# A helical minibinder against actin-interacting protein 1

The starting design was a 63-residue minibinder that set its second and third helices against a patch of loops and strands on actin-interacting protein 1 from Endopterygota. The target sequence may represent only one domain of that protein.

Target sequence: MSYSNKYTWAALPRTARGTPLVLGGDPKGKNFLYTNGNSVIIRDIENPEISDTYTEHSCQVNVAKYSPSGFYISSGDISGKIRIWDTVNKEHILKNEFQPIGGPIKDIAWSADNQRMVAVGEGRERFGHVFMSETGTSVGEISGQSKPINSVDFKPTRPFRIVTASEDNTLAVFEGPPFKFKCTKQEHTRFAQAVRYSPDGSLFASAGFDGKIFLFDGATSG

Starting design: STLEEFEELARQVEDLPKDALDHMRDLIRQGGTAEHLLNVLKRVPEVDTTKIERFIERVKRRQ

Predicted complex (target, then binder):
């Protein structure tokens, strides 16, 4: 059985650096963030000359995401560390530091209730891990994909799910807690690069190096 | 202790978001200053913060 692709979208040209820059937005829409070397840069959307930095990682930071509350940012580096730090004080006081995987963090997602996080990437023993944001206590391992994971998202509504995009061309869906493998999606013919749920959790979309975007039913895709 | 005093106060404050209370709790555990605590209040909606502000003033005087 095969699907016909209804649409094919070409990917945007790569930047001059050859690596895409991932922007993050604060949940209140005041600031945006991006990474640069060992730093996270935060800028005011309306007044971009107003900026702030987080410089406490000892190696390259690949990703940073606001918590749904906006009070914290989580940032992940190439050593596999996640740092969670406050957004309201200029010192950016460290809340927690965890090591969810044993290699480069590529993406992070927060559950909508601020309680759980998932980190994914290129770890030696696992490509992703789901944990409690306050304690680091494990609430699931991302397993079942044979190559590193490029992108992850948390379903914003219950029942909680996680979707991952892998360099093995697959998407995987997990349901929890505890988070356990539910199904695989194999529509992409090249690296799956990005996944995101819709705001109400009814759909998720994926994008890959095959130049395609797929839409999936967020509630029944399994 | 300062944390115990905060916990008693937090039971009385109906309008402050749970996330803001949790953030203040974290700052107190980490030895945060009154200025750190006041910055959290700047981020919350228009609610009655009088009791929390008096608590923060007591923290300031201890520092």

All structures and outcomes here came from computational prediction, and none was confirmed by experiment.

On binder helix 2, D19 and A20 rested against target F71, H23 lay among target F71, Y72, D86 and V88, and D26 formed a salt bridge with target K95. On helix 3, H36 and N39 hydrogen-bonded to target E91 and N89, respectively, while the binder's V40 and R43 also met target F71.

Each variant carried replacements in the binder and was compared with its parent, the best design up to that point.

## H23R + V40F

Besides its packing contacts, H23 hydrogen-bonded to target Y72, and V40 leaned on target F71. The pair of replacements was predicted to be deleterious, so the starting design remained the parent. No reliable pose emerged. Two larger side chains may have crowded target F71, but their effects could not be separated.

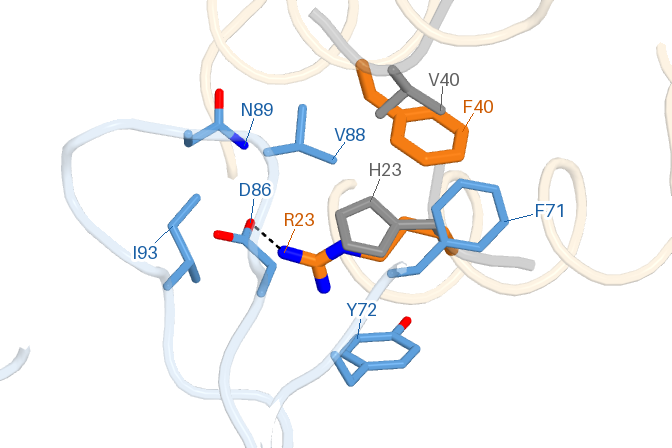
H23R + V40F with target F71, Y72, D86, V88, N89 and I93; close-ups show old side chains in gray, new ones in orange and target residues in blue. Only one of the repeated predictions is pictured each time, with dashes for its possible hydrogen bonds; the text goes by what most predictions agree on, which may be fewer bonds.

## Q30L

Q30, on helix 2, only grazed target I93, L94 and K95. Leucine was predicted to be beneficial and was carried forward. It settled against target I93, suggesting that a nonpolar side chain suited this hydrophobic spot better than an amide.

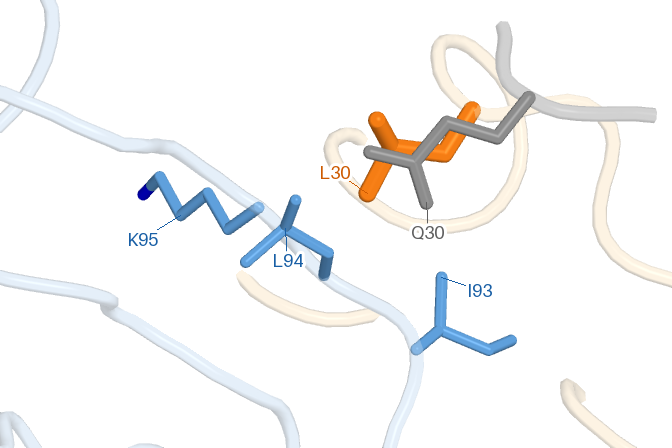
Q30L with target I93, L94 and K95.

## H23F + R43Q

In the new parent, H23 hydrogen-bonded to target Y72 and D86. R43 bonded to target T87 and the G70 backbone while lying across target F71 and V88. This variant was predicted to be strongly deleterious and could not be placed with confidence. Phenylalanine lacks histidine's hydrogen-bonding nitrogens and glutamine lacks arginine's reach, so either could have contributed.

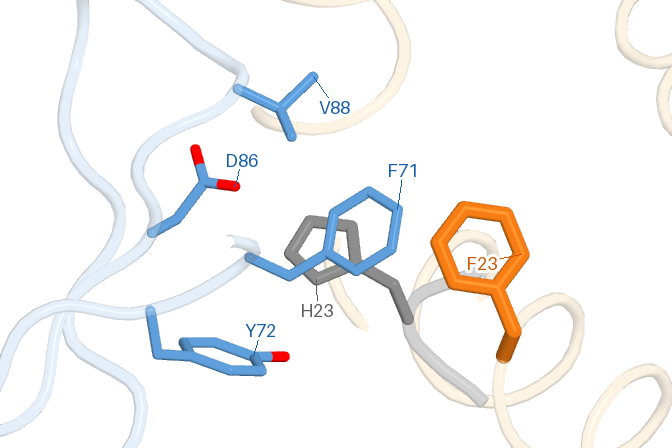
H23F, overlaid on the parent's pose, with target F71, Y72, D86 and V88.

## E35Y + H36L + V40P

Along helix 3, E35 brushed target N89, H36 contacted target N89 and I93 and hydrogen-bonded to E91, and V40 met target F71. The prediction was strongly deleterious, with no dependable pose. Proline tends to break helices, making it a plausible but untested cause, and leucine could not have kept the hydrogen bond.

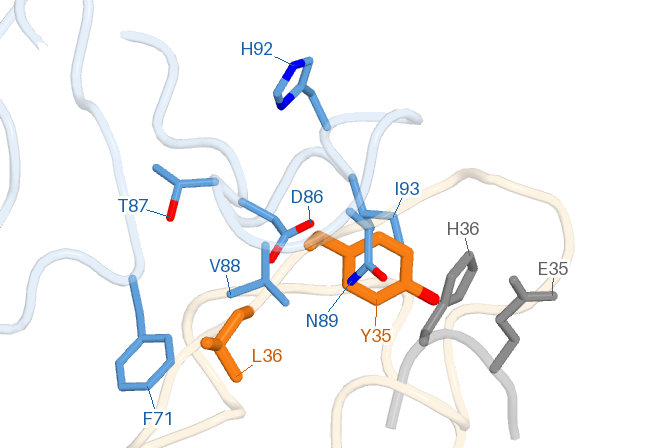
H36L and E35Y, overlaid on the parent's pose, with target F71, D86, T87, V88, N89, H92 and I93.

## D19F + H23L

D19 sat against target S69 and F71, and H23 bonded to target Y72 and D86. Making both hydrophobic was predicted to be strongly deleterious. The binder's placement became uncertain. Despite its aromatic rings, this part of the target may need polar partners.

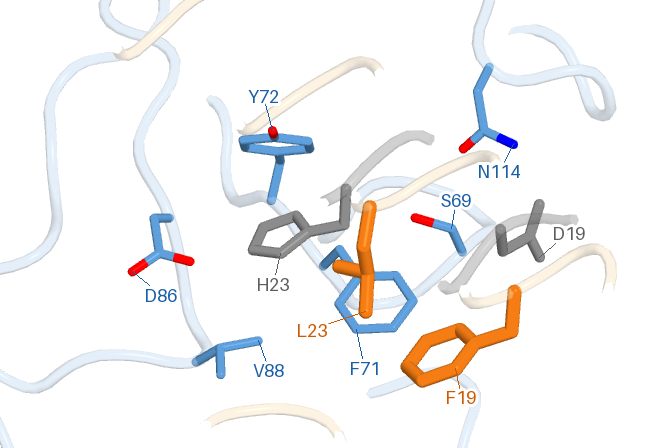
H23L and D19F, overlaid on the parent's pose, with target S69, F71, Y72, D86, V88 and N114.

## G32A + R43A

G32, in the loop before helix 3, had no consistent target contact, whereas R43 engaged target G70, F71, T87 and V88. Together the alanines were predicted to be beneficial, and this variant became the parent.

A32 lightly touched target I93, and A43 skimmed target K28, F71 and V88. Binder N39 gained packing against target V88 as binder H23 lost it, and binder L30 eased away from target I93. These contacts did not explain the gain. Alanine may have steadied the loop, but neither replacement was tested alone.

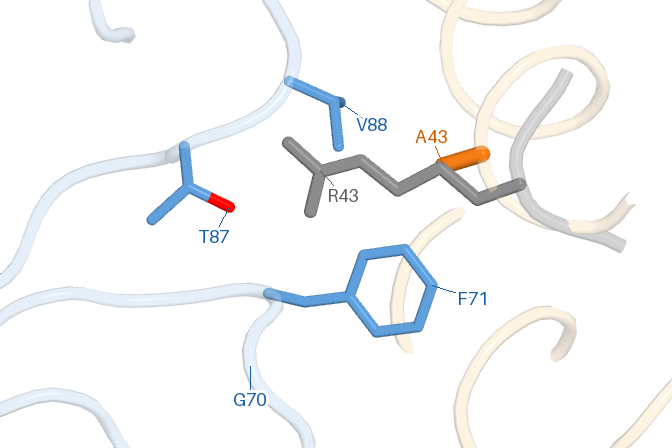
R43A with target G70, F71, T87 and V88.

## D19Y + D26I + H36Q

D19 contacted target S69 and F71, and H36 lay against target N89 and I93. D26 hydrogen-bonded to target Y72 and paired with target K95, though near the like charge of target E134. The combination was predicted to be strongly deleterious and gave no trustworthy pose. Isoleucine could make neither the hydrogen bond nor the salt bridge, one possible cause among the three changes.

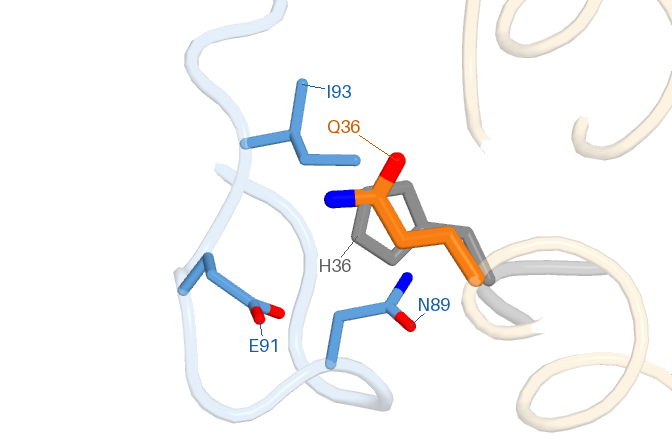
H36Q with target N89, E91 and I93.

## L30F + V40K

L30 now only brushed target I93, L94 and K95, while V40 still rested on target F71. A strongly deleterious effect was predicted, and the new contacts were unresolved. Lysine may have put a charge in a sheltered position, or phenylalanine may have been too bulky.

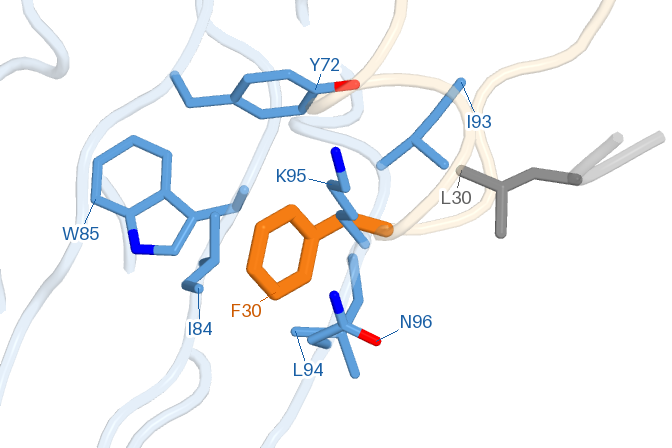
L30F, overlaid on the parent's pose, with target Y72, I84, W85, I93, L94, K95 and N96.

## N39Y

N39 hydrogen-bonded to target N89 and lay against target V88. Tyrosine alone was predicted to be strongly deleterious. No convincing pose was found, but the result suggested that a large ring could not stand in for a compact amide beside this target loop.

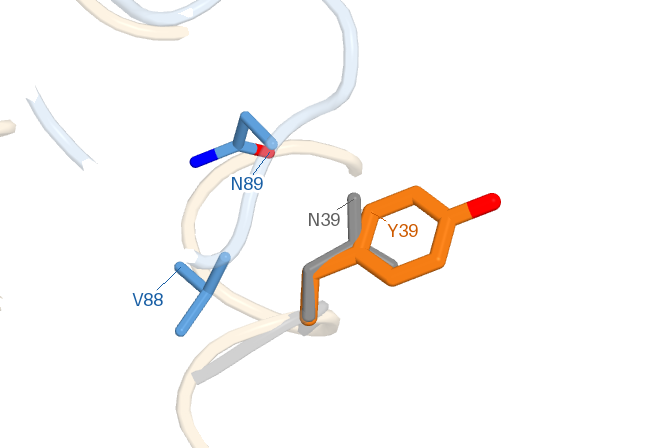
N39Y with target V88 and N89.

## R11K + H36N + A43R

R11, on helix 1, made no lasting target contact. H36 lay against target N89 and I93, and A43 grazed target K28, F71 and V88. This set was predicted to be beneficial, and all three replacements passed into the parent.

K11 stayed off the interface. N36 kept histidine's packing and added hydrogen bonds to target N89 and E91. The restored R43 covered target F71 and V88 and bonded to T87, despite the nearby positive charge of target K28. Binder L30 regained target I93, while binder N39 lost its packing with target V88. The added hydrogen bonds probably helped, although the credit could not be divided.

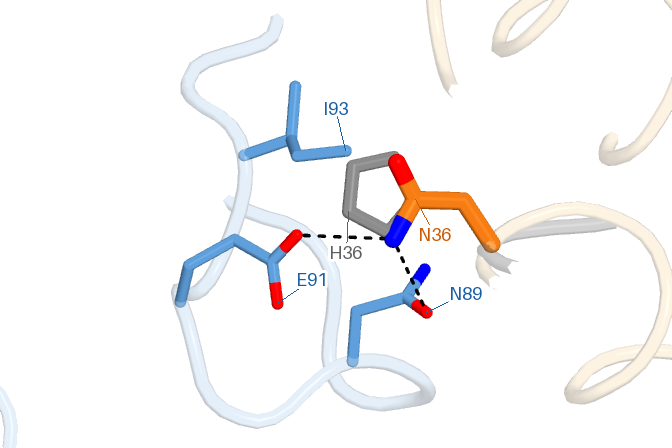
H36N with target N89, E91 and I93.

## K11R + V13A + N36H

Neither K11 nor the loop residue V13 had a stable target contact, while N36 bonded to target N89 and E91. The variant was predicted to be deleterious and was dropped. H36 packed against target N89, E91 and I93 but hydrogen-bonded only to E91. The missing bond to target N89 was a likely reason, though V13A could also have affected the binder's fold.

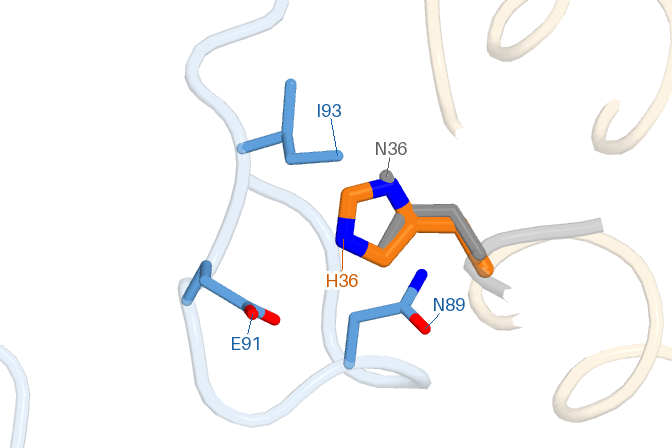
N36H with target N89, E91 and I93.

## E14K

E14 occupied a binder loop with no regular target contact. Reversing its charge was predicted to be neutral, and the parent was kept. Lysine found no partner either, consistent with a position outside the interface.

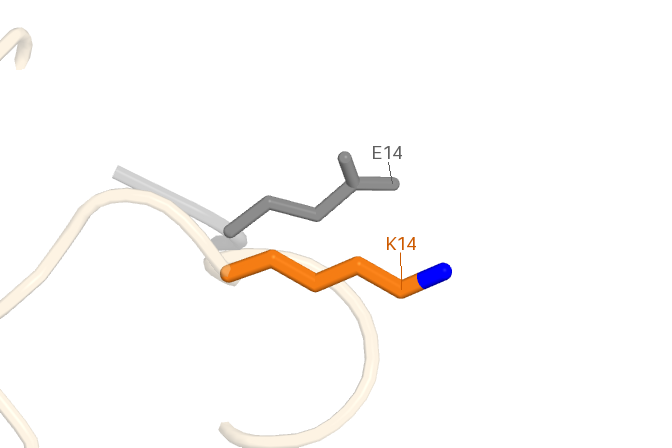
E14K, with no target residue near enough to be drawn.

## D19N + R43K

D19 rested on target S69 and F71, and R43 contacted target F71 and V88 and bonded to T87. These chemically conservative replacements were predicted to be strongly deleterious, leaving the pose in doubt. An earlier parent had done without R43, so suspicion fell partly on the loss of aspartate's charge, but a poor fit for lysine remained possible.

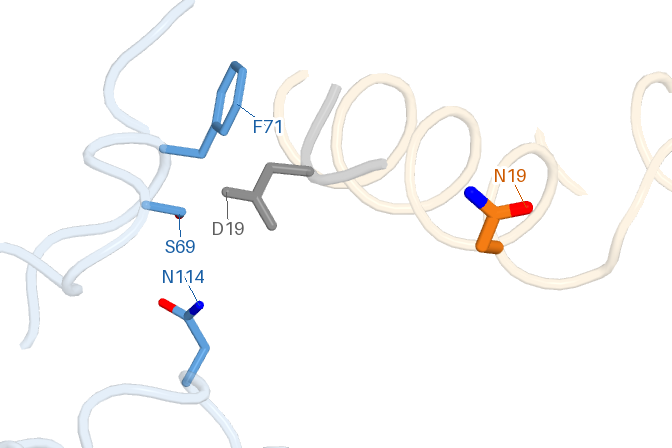
D19N, overlaid on the parent's pose, with target S69, F71 and N114.

## N39W + V40I

N39 bonded to target N89, and V40 by now made only glancing contact with target F71 and V88. Enlarging both was predicted to be strongly deleterious. No reliable arrangement resulted. Tryptophan may have shared tyrosine's difficulty at position 39, although isoleucine's part was unknown.

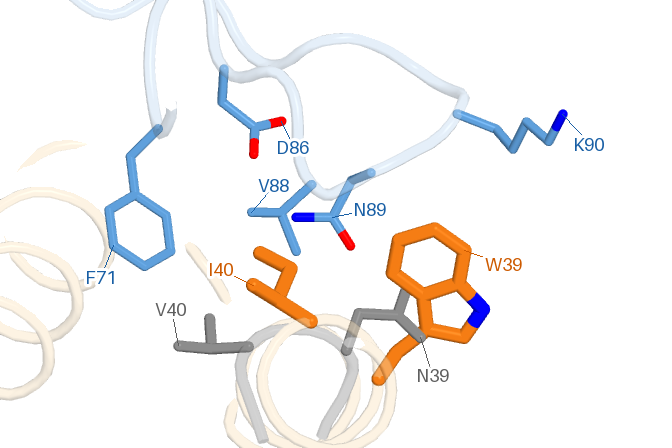
N39W + V40I, overlaid on the parent's pose, with target F71, D86, V88, N89 and K90.

## N36E + R43Q

N36 hydrogen-bonded to target N89 and E91, and R43 to target T87. The predicted effect was strongly deleterious. Both new side chains preserved the packing, and binder D26 gained packing against target K95, but those hydrogen bonds disappeared. E36 also brought a negative charge close to target E91. Lost bonds and repulsion probably outweighed any relief from removing a positive charge near target K28.

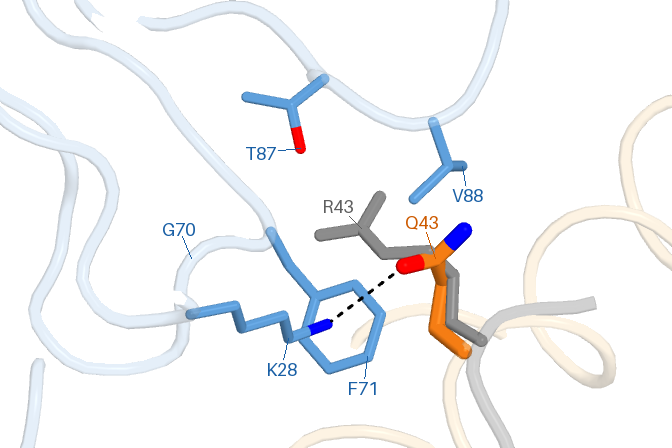
R43Q with target K28, G70, F71, T87 and V88.

## N39R

The parent's N39 engaged the target through its hydrogen bond to N89. On its own, arginine was predicted to be strongly deleterious. It merely skimmed target V88, N89 and K90, and the bond was gone. Taken with the aromatic replacements, this suggested that the position needed asparagine's size and geometry, with polarity alone being insufficient.

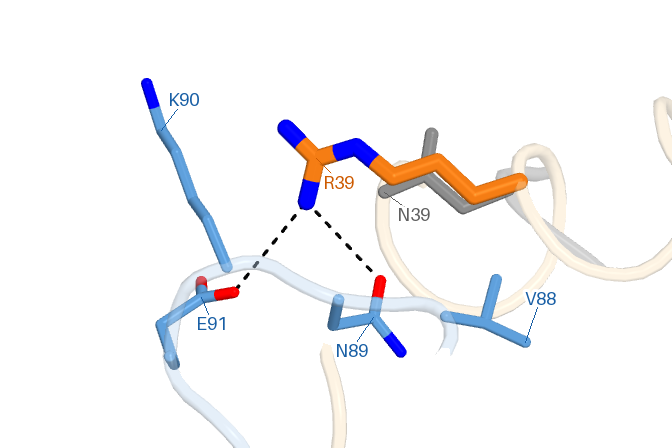
N39R with target V88, N89, K90 and E91.

## V44F + Q63E

Neither V44, in the loop after helix 3, nor the terminal Q63 touched the target consistently. The two replacements were predicted to be beneficial and were both retained. F44 reached target F71, while E63 remained free of steady contact. The new aromatic packing was the likelier explanation, though no variant isolated it.

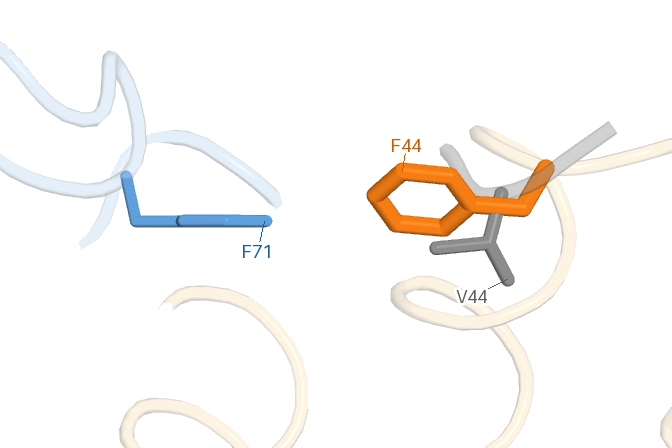
V44F with target F71.

## H23Y + N36E

H23 sat among target F71, Y72 and D86 and bonded to Y72. N36 bonded to target N89 and E91 and packed against N89 and I93. Replacing both was predicted to be strongly deleterious, so the parent stood.

Y23 added contact with target V88 and bonded to D86 instead of Y72. E36 kept only its packing with target N89, and binder R43 lost its hydrogen bonds to target T87. Disrupted polar contacts probably mattered. Both variants containing N36E fared badly, but each carried a second replacement.

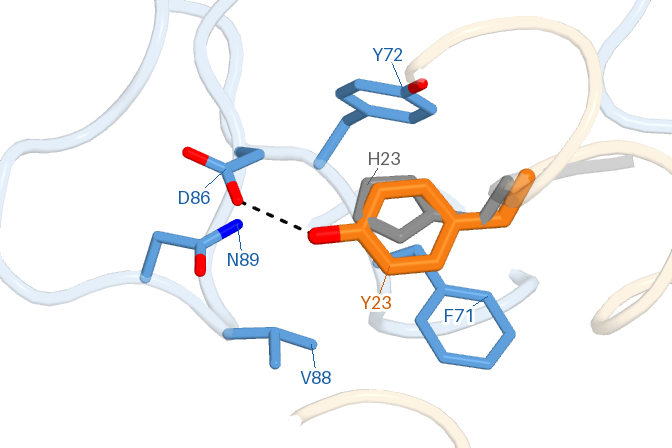
H23Y with target F71, Y72, D86, V88 and N89.

## The resulting design

The best design was the V44F + Q63E variant, which differed from the start by R11K + Q30L + G32A + H36N + V44F + Q63E. It was predicted to be far better than the starting design, and its interface was modelled with confidence.

Final design: STLEEFEELAKQVEDLPKDALDHMRDLIRLGATAENLLNVLKRFPEVDTTKIERFIERVKRRE

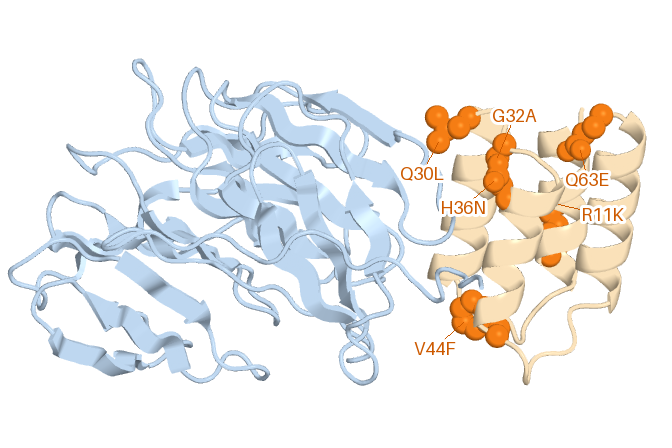
The whole final complex, with the target in pale blue, the binder in pale orange and side chains that differ from the start as orange spheres.

## What this target wants from a binder

The predictions favored packing around two hydrophobic spots. Target F71 was surrounded by binder D19, A20, H23 and the aromatic F44, while target I93 was met by binder L30 and N36. Leucine at position 30 was the only gain traced to a single replacement.

They also favored compact polar side chains on the binder: H23 and D26 to hydrogen-bond with target Y72, the acid at 26 to pair with target K95, N36 to bridge target N89 and E91, and N39 to bond with target N89. The evidence was clearest for N39. Binder R43 added bonds to target G70 and T87, although alanine there was compatible with an improved design.

The predictions argued most directly against large side chains at binder position 39. Less certainly, because the changes came in combinations, they disfavored replacing binder D19, H23 or D26, putting an acid at 36 beside target E91, using glutamine or lysine at 43, and introducing bulk, charge or proline at 40.